Q: The target is alpha-latrotoxin associated low molecular weight protein 2 from Latrodectus geometricus.

Target sequence: EDTLDPAEYGCPSDVDMAELTEKNEVCLRCEDFHKEGVAFTLCKTNCFTTEYYKNCVKDLEEAGKETEE

Starting minibinder: LSARERLRLRLRREHSGMIEGLKRQVRAKRAQVLPGSKKSKRLTKALSYLDAFAQNVREVAASDMSSKVARRELEEIIDAARRLVRKTFHKVDH

In silico complex, binder last:
């Protein structure tokens, strides 16, 4: 039940599960960053290959620089 | 065109049409509020999200994923877009 299903992300069944988990975490953080209730869906679509996913990564990196320890 | 290609074009057309329907609803709501207002800006931002959903529809329709998975992804996109519009209208009506 706690295992991610690649099909729910539009990923092939043989996707690297470590990569899937990491990218899913990026999209969860993106949803927290934007707080509109839609960023996760926009981010995870088509196995994390959308322009929105790429923008999420950039947004989180920029936010991390501002709060970098 | 192959049967798969025809199916993907149909899926793209149908789901893009659903997004366009949502955009019409948002524009109609925006016409009821003061231009430049906070409410108008929220509705304009919702239109930007709907454009992003439309782009995701096009990318899923053109993808290598199976048509079963593509249908599921497209349904999820539409559900999220409908939820966005509902939440946006709720905020505007407050």
């Amino acid at each position: 039940e706690d295992t991610l299903d690649p099909a729910e992300y539009g990923c092939p069944s043989d996707v690297d599960m470590a990569e899937l988990t990491e990218k899913n975490e990026v999209c969860l953080r993106c949803e927290d960053f934007h707080k509109e209730g839609v960023a996760f869906t926009l981010c995870k679509t088509n196995c994390f290959t959308t322009e929105y996913y790429k923008n999420c990564v950039k947004d989180l990196e920029e936010a991390g620089k501002e709060t970098e320890e | 065109l192959s049967a798969r290609e025809r199916l993907r074009l149909r899926l793209r057309r149908e789901h893009s049409g659903m997004i366009e329907g949502l955009k019409r609803q948002v524009r109609a709501k925006r016409a009821q509020v003061l231009p430049g207002s906070k409410k108008s800006k929220r509705l304009t931002k919702a239109l930007s999200y709907l454009d992003a959903f439309a782009q995701n529809v096009r990318e899923v329709a053109a993808s290598d994923m199976s048509s079963k998975v593509a249908r599921r992804e497209l349904e999820e996109i539409i559900d999220a877009a409908r939820r966005l519009v509902r939440k946006t209208f709720h905020k505007v009506d407050h």

A: All structures and outcomes here are computer predictions, with nothing measured in a lab.

Q: The binder's Leu84, in helix 3, rests against target Val38. What does Leu84→Tyr do?

A: Computed binding stays about level, so the start remains the running best. Tyrosine meets the same valine, and its ring apparently adds nothing useful.

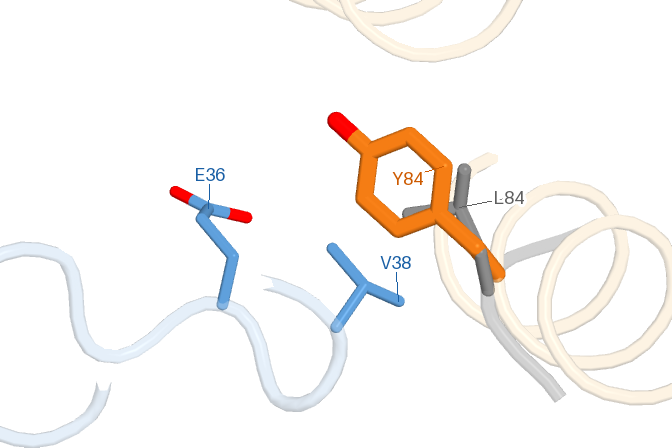
Leu84→Tyr near target Glu36 and Val38, with the old side chain gray, the new one orange and target residues blue. Here and below, any dashes link polar atoms that lie close in one sampled model; some don't hold up in repeat predictions, and the text doesn't count them.

Q: In binder helix 2, Phe53 lies against target Val38 and Leu42. How does Phe53→Trp fare?

A: It underperforms badly in silico, and no reliable bound arrangement emerges. The larger ring system may not fit this nonpolar patch.

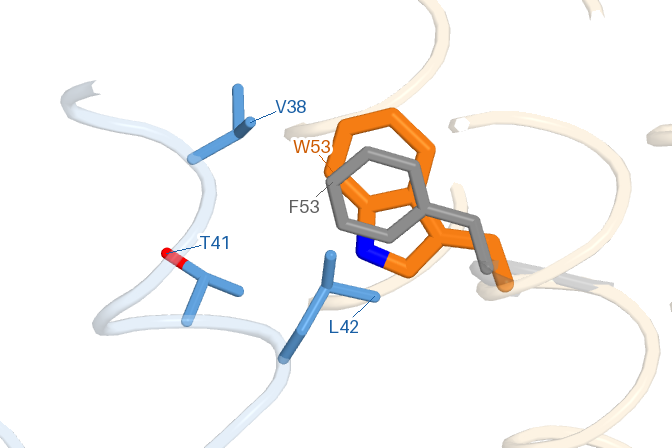
Phe53→Trp beside target Val38, Thr41 and Leu42.

Q: What about Glu20→Ala + Val69→Met? Binder Glu20, in helix 1, has no stable target contact, while Val69, in helix 3, grazes target Ala7 and Gly10.

A: Computed binding goes up, and this becomes the running best. Met69 settles against both target residues, and binder Ala52 gains target Tyr52. Ala20 makes no lasting contact, so methionine's longer reach is a plausible explanation, though the two mutations aren't tested separately.

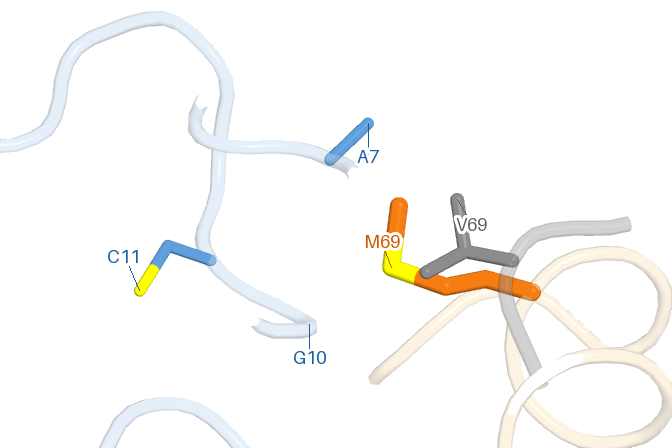
Val69→Met with target Ala7, Gly10 and Cys11.

Q: The next step is Glu59→Gln + Glu73→Ile + Ile77→Met. Binder Glu59 leans on target Thr50, Glu73 hydrogen-bonds to the target backbone at Gly10 and Asn46, and Ile77 brushes target Thr45. What happens?

A: Computed binding falls steeply, with no dependable placement of the binder. Isoleucine's side chain cannot form Glu73's hydrogen bonds, but any of the three mutations could contribute.

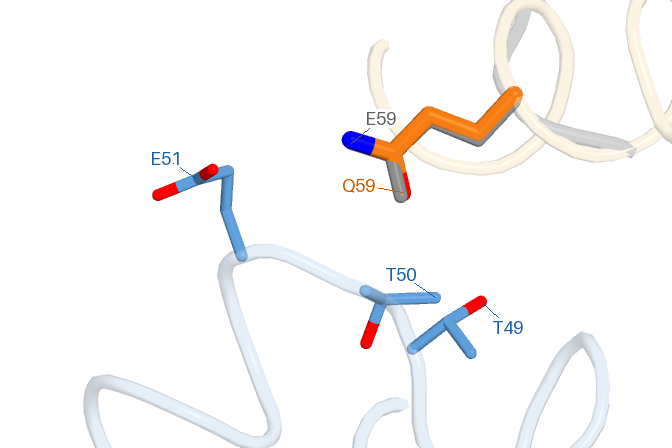
Glu59→Gln, overlaid on the earlier pose, near target Thr49, Thr50 and Glu51.

Q: And Phe53→Tyr + Asn56→Asp + Leu84→Val? Binder Phe53 and Leu84 share target Val38, while Asn56, in helix 2, hydrogen-bonds to the target's Thr45 and Leu42 backbone.

A: This is expected to be a much weaker binder, and its position on the target is uncertain. Aspartate lacks the amide that lets asparagine donate a hydrogen bond, which may matter, although its effect isn't isolated.

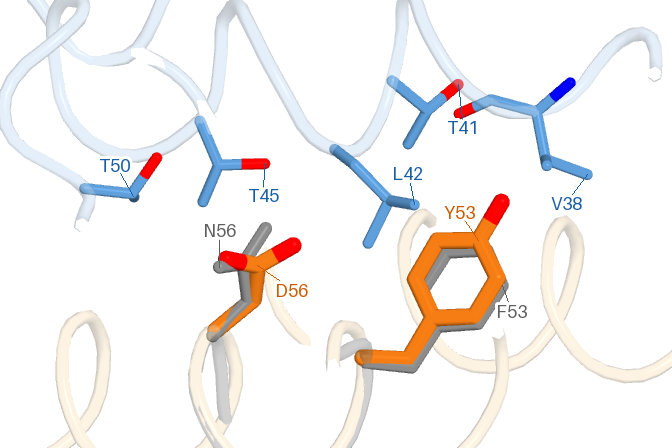
Phe53→Tyr + Asn56→Asp, overlaid on the earlier pose, with target Val38, Leu42, Thr45 and Thr50.

Q: What does Phe53→Tyr do alone, where the ring meets target Val38 and Leu42?

A: Computed binding drops sharply. Tyrosine keeps Leu42 but loses Val38, perhaps because its hydroxyl is poorly accommodated among nonpolar side chains. This mutation could be enough to explain the previous step.

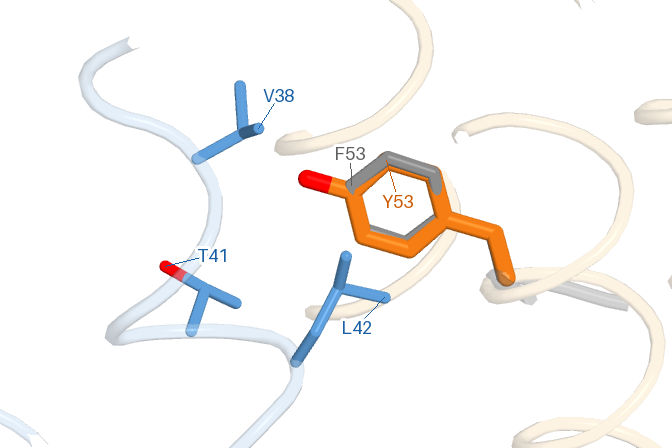
Phe53→Tyr beside target Val38, Thr41 and Leu42.

Q: Consider Ser67→Asp + Met69→Ala + Glu73→Gln, all in binder helix 3. Ser67 has no regular partner, Met69 covers target Ala7 and Gly10, and Glu73 bonds to the target backbone. How does it compare?

A: It underperforms the running best in silico. Asp67 finds no partner, Ala69 only skims target Ala7, and Gln73 bonds to the target backbone at Glu8, Tyr9 and Asn46. Binder Arg72 gains a salt bridge to target Asp5, but contacts from Ala52 to target Tyr52 and Asn56 to target Thr50 disappear. The lost packing may outweigh the gains.

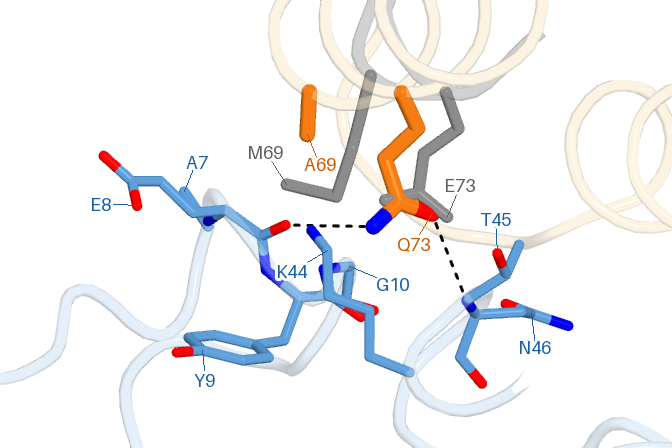
Met69→Ala + Glu73→Gln with target Ala7 through Gly10 and Lys44 through Asn46.

Q: How about Lys45→Val + Glu73→Tyr + Glu76→Thr? Binder Lys45 just reaches target Glu36, Glu73 holds the target backbone, and Glu76 forms a salt bridge with target Lys44.

A: Computed binding goes far down, leaving no trustworthy pose. Threonine cannot keep the salt bridge and tyrosine may crowd the backbone, but their effects can't be separated from each other or from valine's.

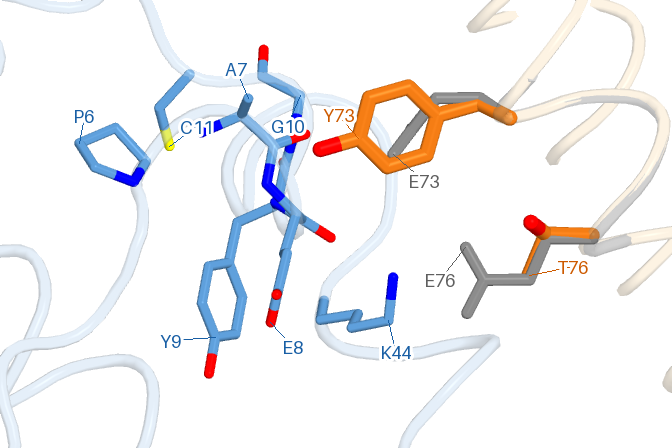
Glu73→Tyr + Glu76→Thr, overlaid on the earlier pose, near target Pro6 through Cys11 and Lys44.

Q: Next comes Arg12→Lys + Tyr49→Leu + Met69→Gln. Binder Arg12, in helix 1, lacks a consistent contact. Tyr49, in helix 2, touches target Glu36, Val38 and Leu42, and Met69 sits on target Ala7 and Gly10. What is predicted?

A: The variant outperforms in silico, and all three mutations carry forward. Lys12 has no stable partner, Leu49 retains only target Glu36, and binder Ala52 loses target Tyr52. Gln69 keeps target Gly10 and adds a hydrogen bond to the Ala7 backbone. Its long side chain ending in an amide may suit exposed backbone, but the credit belongs to the set.

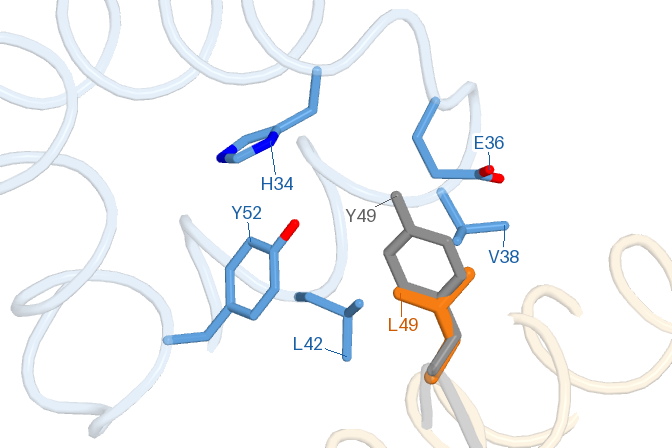
Tyr49→Leu among target His34, Glu36, Val38, Leu42 and Tyr52.

Q: With binder Leu49 on target Glu36, and Arg83 in helix 3 making no steady contact, what does Leu49→Val + Arg83→Gly do?

A: A weaker binder is expected. Val49 only grazes target Glu36, Val38 and Leu42, and Gly83 has no partner. Valine may be too short, and glycine may loosen its helix.

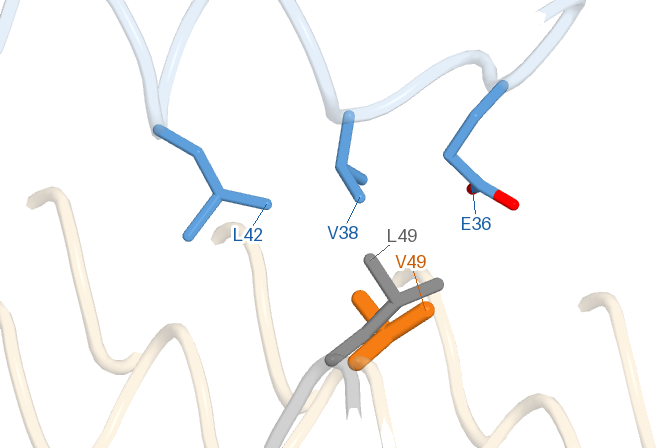
Leu49→Val near target Glu36, Val38 and Leu42.

Q: Met65, in a binder loop, lies against target Asn46. What follows from Met65→Val?

A: Computed binding is essentially unchanged, so methionine stays. Valine lightly touches target Gly10 and Asn46, while binder Leu49 and Ala52 pick up target Val38 and Tyr52, respectively, possibly compensating.

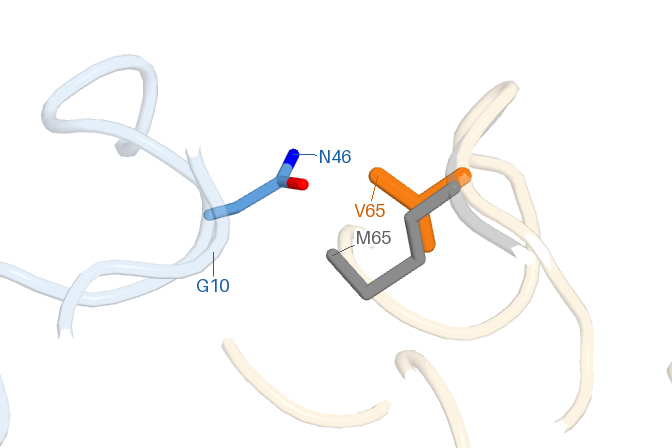
Met65→Val with target Gly10 and Asn46.

Q: What about Ala52→Leu + Glu76→His? Binder Ala52, in helix 2, touches target Leu42, and Glu76 pairs with target Lys44.

A: The pair underperforms by a wide margin in silico, with no convincing complex. Leucine may overfill a small space, and the mostly neutral histidine gives up the negative charge facing lysine. Either could be responsible.

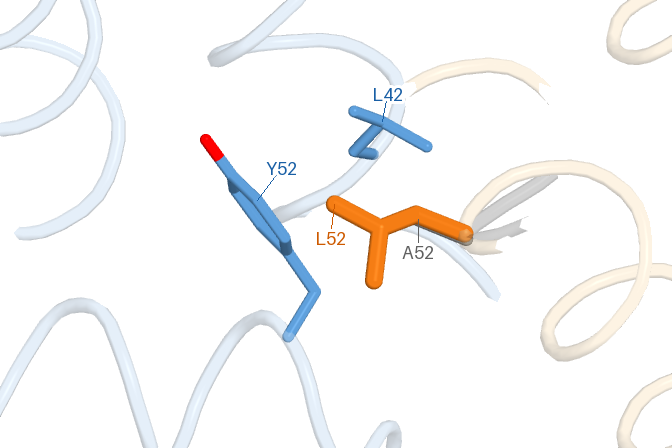
Ala52→Leu beside target Leu42 and Tyr52.

Q: Binder Ile77, in helix 3, makes only glancing contact with target Thr45. How does Ile77→Leu do?

A: Computed binding rises, making this the running best. Leu77 sits firmly against that threonine, binder Leu49 gains target Val38, and binder Glu59 hydrogen-bonds to the target's Glu51 backbone. Leucine and isoleucine are the same size, so moving the branch outward probably improves the fit.

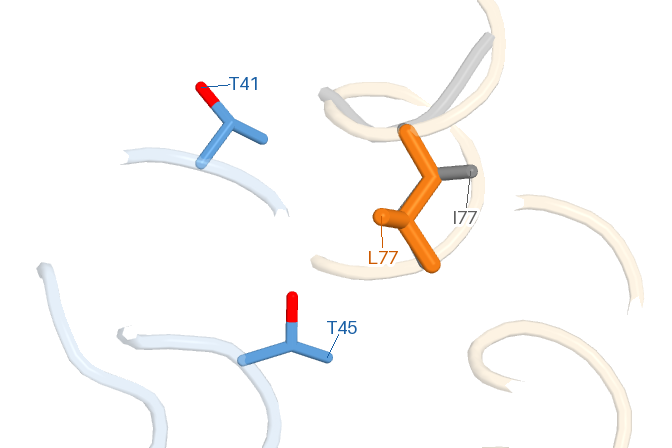
Ile77→Leu with target Thr41 and Thr45.

Q: Back at the binder ring touching target Val38 and Leu42, what does Phe53→Arg give?

A: It is expected to be a far weaker binder, and no pose is credible. Burying a charge against these nonpolar residues is likely costly.

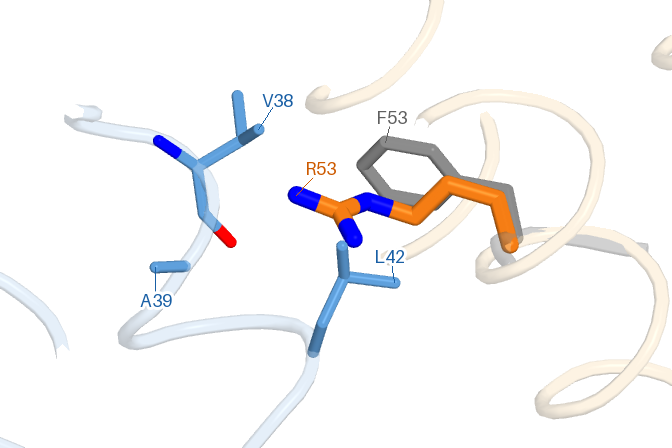
Phe53→Arg, overlaid on the earlier pose, near target Val38, Ala39 and Leu42.

Q: And Leu77→Pro, replacing the binder leucine on target Thr45?

A: Computed binding goes down. Proline scarcely reaches target Thr41 and Thr45. Some contacts appear, including a hydrogen bond from binder Glu76 to target Thr41, but binder Met65 and Gln69 lose their partners. Proline probably distorts helix 3, which would explain effects so far along the chain.

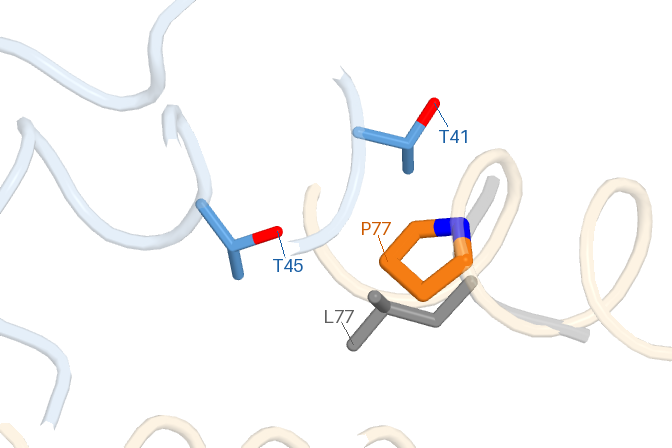
Leu77→Pro with target Thr41 and Thr45.

Q: How does Phe53→Ile fare at the contact with target Val38 and Leu42?

A: It underperforms in silico. Isoleucine holds only target Leu42, and binder Ala52, Glu73 and Leu77 lose packing, although Asn56 and Glu76 gain some. Being nonpolar seems insufficient without phenylalanine's flat shape and reach.

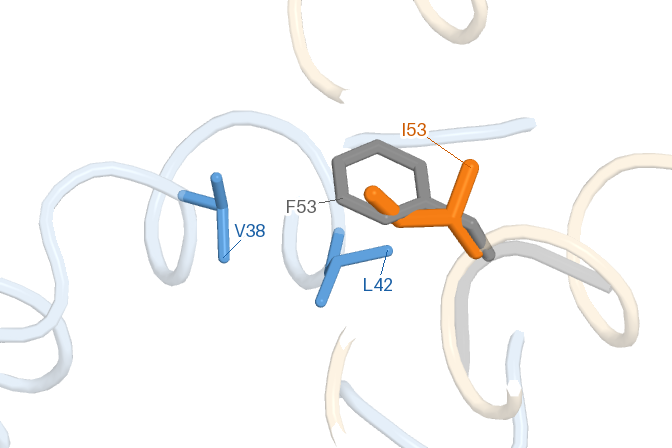
Phe53→Ile beside target Val38 and Leu42.

Q: Which design is best overall?

A: The one carrying Arg12→Lys + Glu20→Ala + Tyr49→Leu + Val69→Gln + Ile77→Leu. It is expected to be a much stronger binder than the start, and its interface is predicted with confidence.

Its sequence: LSARERLRLRLKREHSGMIAGLKRQVRAKRAQVLPGSKKSKRLTKALSLLDAFAQNVREVAASDMSSKQARRELEELIDAARRLVRKTFHKVDH

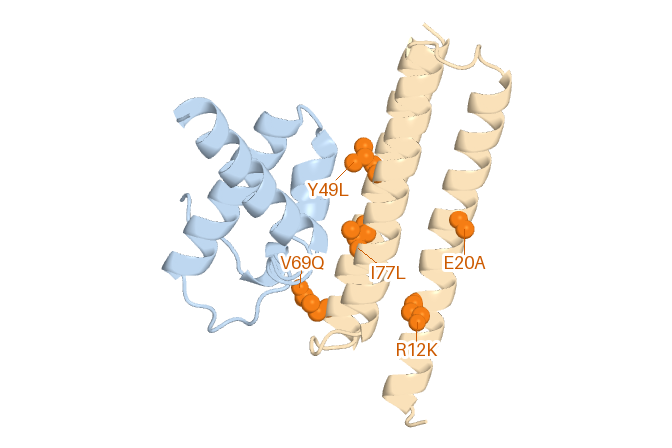
The final complex, with the target pale blue, the binder pale orange and side chains differing from the start as orange spheres.

Q: What does this target want from a binder?

A: The predictions favor closely fitted nonpolar side chains alongside specific polar contacts. On binder helix 2, that means Phe53 against target Val38 and Leu42, flanked by Leu49 and a small Ala52, with Asn56's amide bonding to the target's Thr45 and Leu42 backbone. In the best design, binder Lys45 also pairs with target Glu36, and Glu59 reaches target Thr50 and Glu51.

On binder helix 3, they favor long polar side chains, Gln69 and Glu73, bonding to the target backbone, an acidic Glu76 opposite target Lys44, and Leu77 on target Thr45. Support is clearest for Phe53 and Leu77, since the others change only in combinations.

The predictions argue against a larger, more polar or branched replacement for binder Phe53 and against proline at 77. Less certainly, they disfavor bulk at 52, short side chains at 49 and 69, and giving up the polar contacts at 56, 73 and 76. Binder positions 65 and 84 tolerate valine and tyrosine, respectively, without a computed gain.